The starting design was a 124-residue nanobody modelled against a DUF968 domain-containing protein from Hyphomicrobiales, with its three CDR loops resting on a largely nonpolar helical surface and the loops beside it.

Target sequence: MGFAVNRPSTAFSLSPTDRKRPAKKDADYLKWLHELPCVVTGVRPVDPAHVSYADPRYGKRERGKSEKADDRWAVPLCRAEHDKQHSMDERAYWQSVGIDPLQVALAIYGVKGDNTMAEIIIRNARQKP

Starting nanobody: QVQLVESGGGLVQAGDSLRVSCAGSGFFGTLLILGWFRQAPGKEREFVASILPFVLTSYADSVRGRFTISRDNAESMMYLQMNSLKPEDTAVYYCAASRGYSRGTALEEKYDYWGQGTQVTVSS

Computed backbone of the complex, before any changes:
């Protein structure tokens, strides 16, 4: 019998891993991100782009290179920008576009399901404070 | 885990300006909504202002144009700049925060964390 005696994958939180806990999933959030414009360019369509680097301001620790961060730390990027991000260092990419993706993720995850508010947040993030 | 502490209150004259501050601890950057409420003696606590990331602000009609809310996630601070103060602004000012969003950021029940308050007194 599998460890999960009919429990979700989080039941394996009792199992040791290379890391202290598995990434938290939120498939509905990732699906919803496809309805939003790219945080960098404002165009559609987008894919979720997970941010993997640490930031103690958010209590976020770094994930390994082959592991995705919790789904809540994903932001919408169009294919062109997502490809560009993958072709270079992740921090360098976000610094080059002048956007804090963790602040964006915090805000849009906080308004999950509200497209109008999420689009306002994304537009304002591009204009920089 | 998150703690909020207000400071900067005091006694001022009508027409003066005053800035109150809210210092956060713990994972302050995870707080989506930050807000200010106030309570005058014998009255219910009322909404003053709220702020979401990227300068999305709301104000009570009685303070609009005179008060400005701001936040600094890097320093774990929120501020309320209060200009053109009136005696009716006399109150204990509370900072508040929530991790989650729902419409109605002026409603106390939307806020999970509260500070202890700082007294602002405006004399004639």
């Amino acid at each position: 019998m599998g460890f999960a005696v009919n429990r979700p994958s989080t039941a394996f939180s009792l199992s040791p891993t290379d890391r202290k806990r598995p990434a938290k999933k939120d498939a509905d959030y990732l699906k919803w991100l496809h309805e939003l414009p790219c945080v960098v360019t404002g165009v559609r369509p987008v894919d979720p782009a997970h941010v993997s680097y640490a930031d103690p301001r958010y209590g976020k620790r770094e994930r390994g290179k082959s592991e995705k961060a919790d789904d809540r730390w994903a932001v919408p990027l169009c294919r062109a920008e997502h490809d560009k991000q993958h072709s270079m260092d992740e921090r360098a990419y976000w610094q080059s576009v002048g956007i804090d993706p963790l602040q964006v993720a915090l805000a849009i995850y906080g308004v999950k399901g509200d497209n109008t508010m999420a689009e306002i947040i994304i537009r304002n993030a591009r204009q920089k404070p | 885990q998150v703690q909020l502490v207000e400071s900067g209150g005091g006694l001022v004259q009508a027409g003066d300006s005053l800035r109150v501050s809210c210092a956060g601890s713990g994972f302050f950057g995870t707080l989506l909504i930050l807000g200010w409420f106030r309570q005058a003696p014998g009255k219910e606590r009322e909404f003053v202002a709220s702020i979401l990331p990227f300068v999305l602000t709301s104000y009570a009609d009685s303070v609009r144009g005179r008060f400005t809310i701001s936040r600094d996630n890097a320093e774990s601070m929120m501020y309320l700049q209060m200009n053109s103060l009136k005696p009716e602004d006399t109150a204990v000012y509370y900072c508040a925060a929530s991790r989650g969003y729902s419409r109605g950021t002026a409603l106390e029940e939307k806020y999970d964390y509260w500070g202890q308050g700082t007294q602002v007194t405006v004399s004639s």

All structures and outcomes here were computed, and none was confirmed by experiment. Residues were numbered sequentially along each chain, without an antibody scheme.

In CDR1, Phe27 and Thr30 lay against target Gly59 and Tyr58, Gly29 made a backbone hydrogen bond with target Arg57, and Leu32 covered target Ala107 and Gly110. In CDR2, Pro53 met target Gln103 and Ala107, and Leu56 met target Ile120. Phe54 nestled among target Gln103, Val104, Ile121, Asn124 and Ala125, its backbone hydrogen-bonded to that asparagine. In CDR3, Tyr101 bonded backbone to backbone with target Gly110 and leaned on target Val111 and Met117, while Arg103 formed a salt bridge with target Asp114. Each candidate was built on the best design so far, called the template.

F27P, T30N and F54W in the binder weakened predicted binding. No reliable pose emerged, so the new contacts were unknown. Tryptophan may have been too bulky for the space beside target Val104 and Ile121, or the CDR1 changes may have disturbed the fit on target Tyr58 and Gly59.

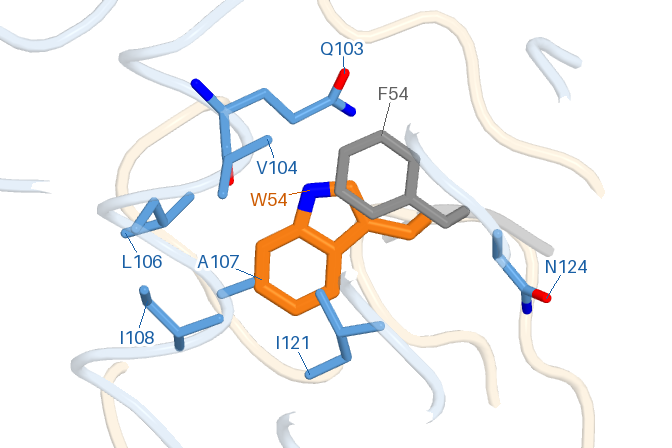
F54W is shown near target Gln103, Val104 and Ile121, with the old side chain gray, the new one orange and target residues blue. Dashes in these pictures mark polar contacts in a single prediction; the description keeps to bonds found in a majority of the models.

For the candidate carrying L32Y and F54Y, modelled association was disfavored relative to the template. Both changes put hydroxyls on nonpolar contact residues, and Tyr32 may have crowded target Ala107 and Gly110, though the binder could not be placed with confidence.

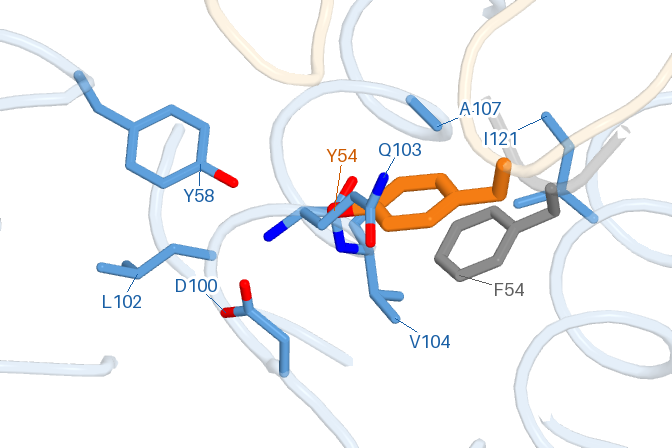
F54Y is shown with target Gln103, Val104, Ala107 and Ile121.

Predicted affinity following F27L and Y101R turned out lower, and the pose was uncertain. The binder gave up aromatic rings at target Gly59 and at target Val111 and Met117, a nonpolar pair that probably suited charged arginine poorly.

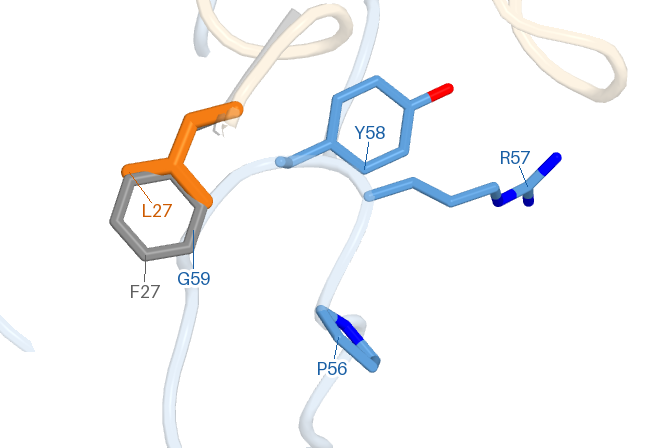
F27L is shown beside the target stretch from Pro56 to Gly59.

Owing to F27D, F54H and Y101V, the modelled complex weakened. Three aromatic contact residues became smaller or more polar, which plausibly reduced nonpolar burial, but there was no dependable structure to check.

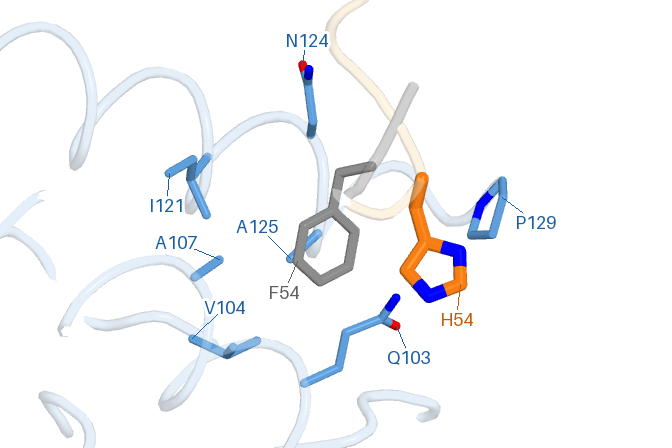
F54H is shown among target Gln103, Val104, Ile121 and Asn124.

F27D, L31Q and F54Y in the binder reduced computed binding and left its position unresolved. Leu31 had only grazed target Leu106, whereas both phenylalanines had made firmer contacts. All three changes added polar groups, which are costly to bury without a partner.

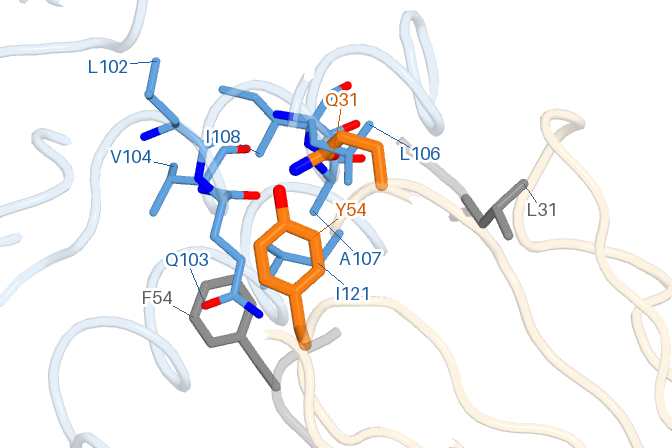
F54Y and L31Q are shown with target Gln103, Leu106 and Ile121.

With F54I and Y101L, predicted association was less favorable than for the template. Both side chains stayed hydrophobic, hinting that ring size or shape mattered near target Ile121 or Val111, although no clear pose supported this.

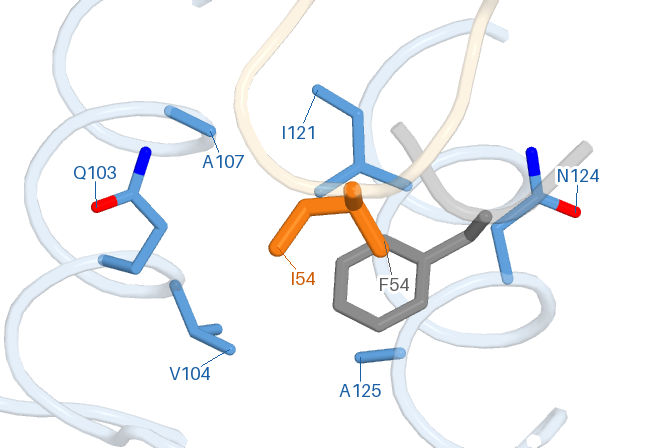
F54I is shown among target Val104, Ile121, Asn124 and Ala125.

Expected affinity after F28H, P53A and R103L came out lower, with no settled placement. Leucine could not keep the salt bridge to target Asp114, and alanine offered less surface to target Gln103 and Ala107. Either could have contributed, while Phe28 had merely brushed target Arg57.

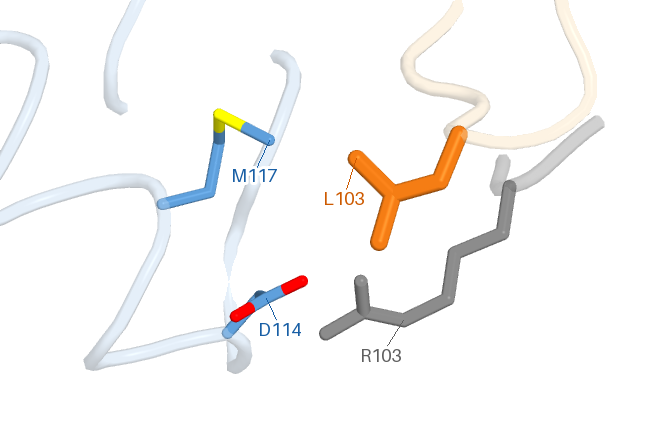
R103L is shown beside target Asp114 and Met117.

Through F27V, P53L and L56F, the predicted complex strengthened, and this candidate became the template. Where Leu56 had reached only target Ile120, Phe56 spanned target Met117, Ile120 and Ile121, a hydrophobic patch suited to a broad ring. Leu53 rested on target Ala107, and Val27 only skimmed the loop around target Gly59. The binder shifted, drawing Leu32 off target Ala107 and Gly110, and Phe54 off target Val104. Wider CDR2 coverage may have outweighed those losses, though no single change could be credited.

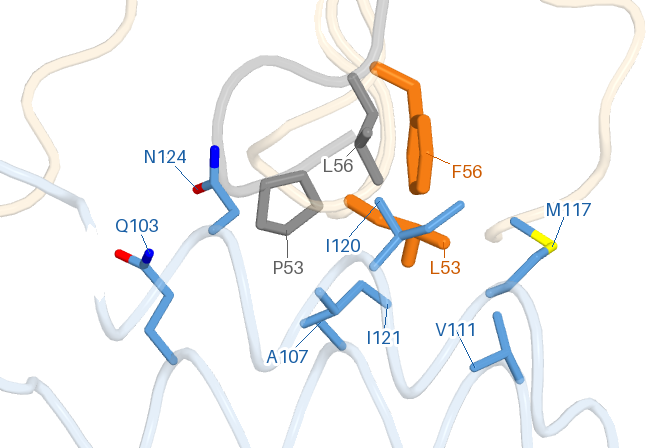
L56F and P53L are shown with target Ala107, Met117, Ile120 and Ile121.

F54L and Y101R in this template greatly weakened predicted binding. Phe54 had been lying on target Gln103 and Ala107, and Tyr101 on target Gly110 and Val111. Losing both rings and adding a charge may have undermined these patches, but the new arrangement was undetermined.

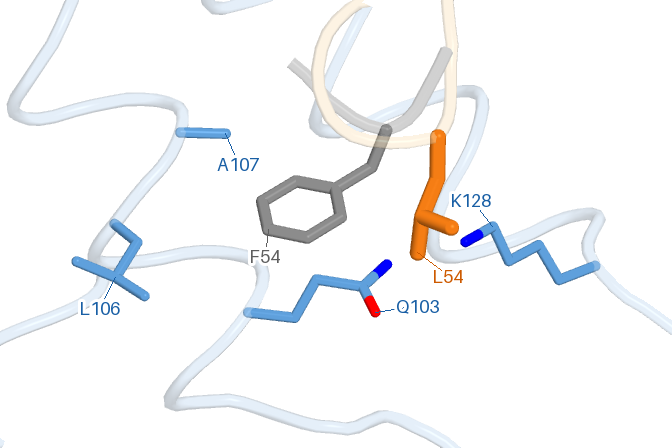
F54L is shown near target Gln103, Leu106 and Ala107.

For the candidate with G29P, F54T and Y101W, computed association was strongly disfavored, without a trustworthy pose. Proline restricts the backbone and lacks an amide hydrogen, so it may have disrupted the bond to target Arg57. Threonine also offered less nonpolar surface, and tryptophan needed more room by target Val111.

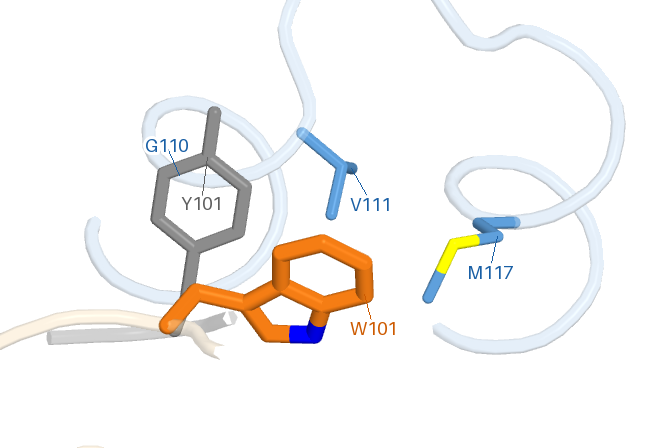
Y101W is shown with target Gly110, Val111 and Met117.

Modelled affinity following L53P and F54L was lower. The binder moved, and Leu54 took up the contacts Phe54 had made at the start. Leu32 gained target Leu106 and Gly110, and Val55 gained target Met117. However, Pro53 hardly reached target Ala107, and Phe56 left target Ile120 and Ile121, suggesting that the new contacts were worth less than those surrendered.

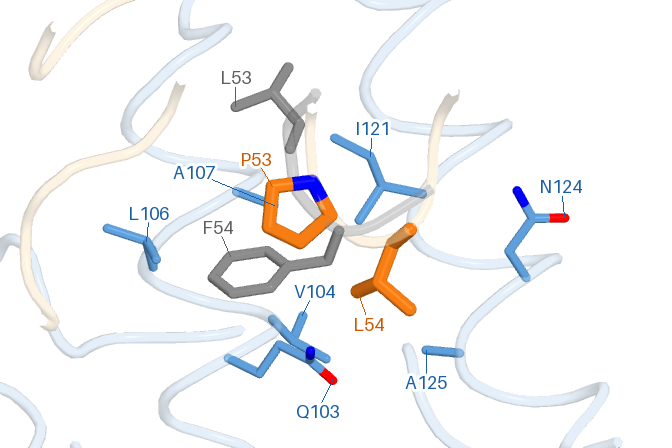
F54L and L53P are shown with target Gln103, Ala107, Ile121 and Asn124.

Owing to G26W, Y101N and R103I, the computed complex weakened sharply and had no well-defined geometry. Gly26 had made no lasting contact, and Arg103 only light ones with target Asp114 and Met117. Removing the ring from target Val111 was one plausible cause, and new bulk in CDR1 another.

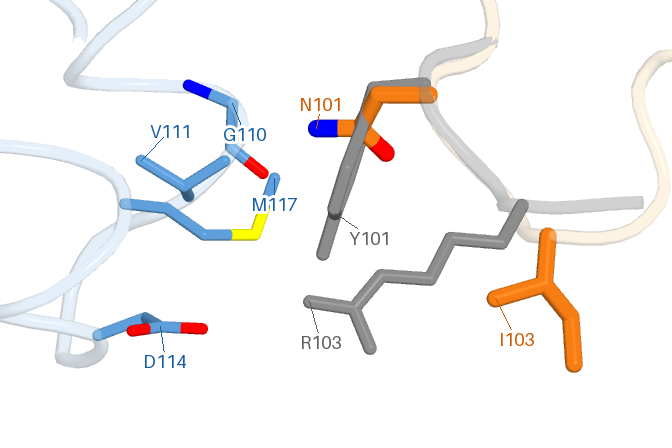
Y101N and R103I are shown near target Val111, Asp114 and Met117.

I33T and R99S in the binder strengthened predicted binding, and both were carried forward. Neither old residue had touched the target consistently, nor did Thr33. Ser99 brushed target Arg7, and Leu53 gained target Met117. Removing a positive charge near that arginine may have eased repulsion, or the changes may have helped CDR2 settle.

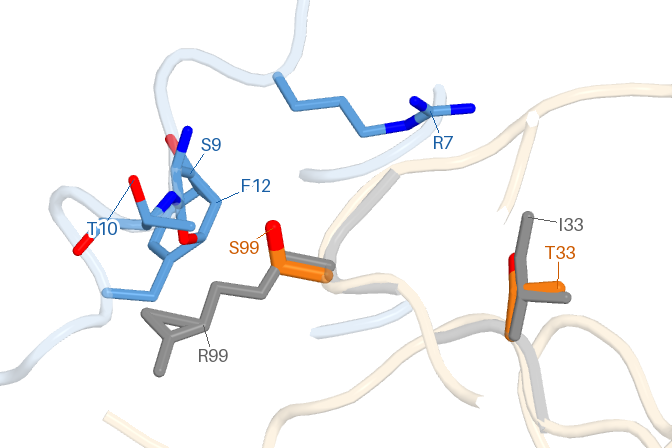
R99S and I33T are shown with target Arg7, Ser9, Thr10 and Phe12.

For the binder bearing V55H, S102I and K110E, predicted association was far less favorable, and no convincing pose resulted. Only Val55 had been in even light contact, with target Gln103 and Asn124. A larger, polar histidine may have fitted poorly there, but the contacts explained little.

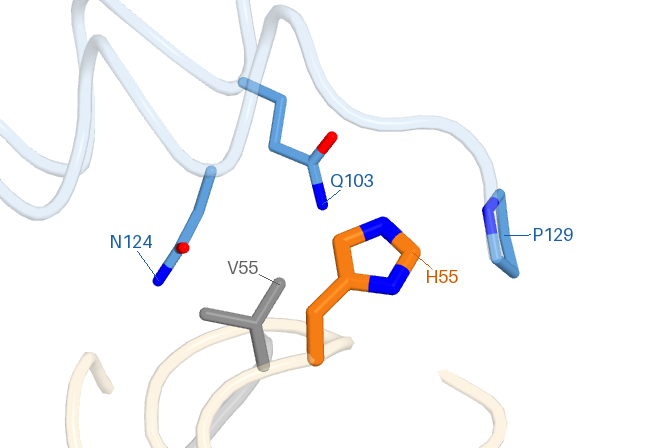
V55H is shown near target Gln103, Asn124 and Pro129.

Computed affinity following L52I, S58K and G100K turned out higher, making this candidate the template. None of these positions held a steady target contact before or after, and Tyr101 lost its contact with target Met117, so the contacts did not account for the gain.

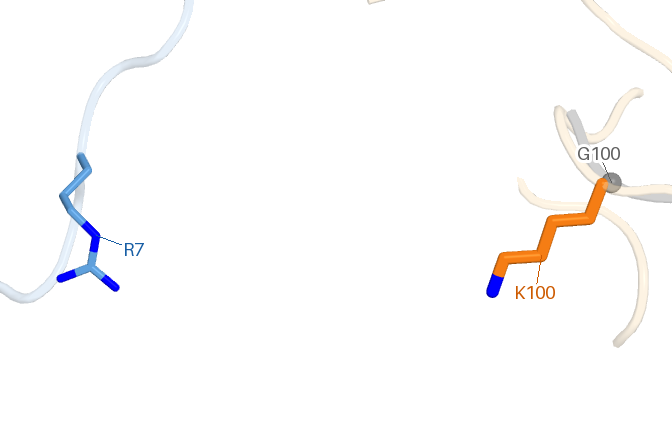
G100K is shown with target Arg7.

With F54L and F56D, the modelled complex became much weaker. Leu54 only grazed target Gln103, where the ring had also covered target Leu106 and Ala107. Asp56 hydrogen-bonded to target Asn124 but abandoned target Met117, Ile120 and Ile121. In the shifted pose, Leu53 traded target Ala107, Val111 and Met117 for Gln103, while Tyr101 regained target Met117. The polar bond apparently could not repay so much lost hydrophobic contact.

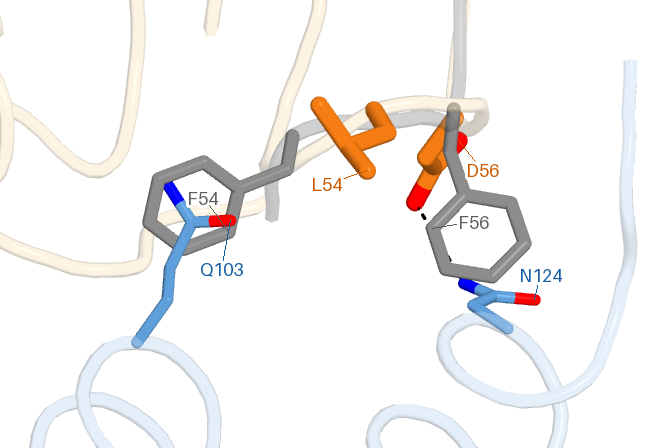
F54L and F56D are shown with target Gln103 and Asn124.

The best design overall carried F27V, I33T, L52I, P53L, L56F, S58K, R99S and G100K. It had a confidently modelled interface and was predicted to bind far better than the start.

Final nanobody: QVQLVESGGGLVQAGDSLRVSCAGSGVFGTLLTLGWFRQAPGKEREFVASIILFVFTKYADSVRGRFTISRDNAESMMYLQMNSLKPEDTAVYYCAASSKYSRGTALEEKYDYWGQGTQVTVSS

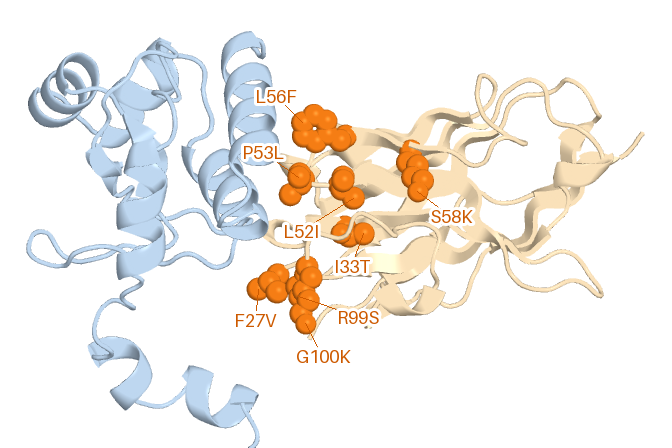
The whole final complex is shown with the target pale blue, the binder pale orange and side chains differing from the start as orange spheres.

The predictions favored a hydrophobic CDR2 spread across the target's helices: Leu53 on target Ala107, Val111, Met117 and Ile121, Phe54 on target Gln103, Leu106 and Ala107, compact Val55 on target Asn124, and aromatic Phe56 on target Met117, Ile120 and Ile121. Around this core, they favored keeping the Tyr101 ring on target Val111, positive Arg103 opposite target Asp114, small Thr30 on target Tyr58 and nonpolar Leu32 on target Leu106.

Every candidate that replaced Phe54, Tyr101 or Arg103 fared worse, although those changes always came with others. The predictions therefore argued for preserving these residues and against putting polar or charged side chains at binder positions 54 to 56.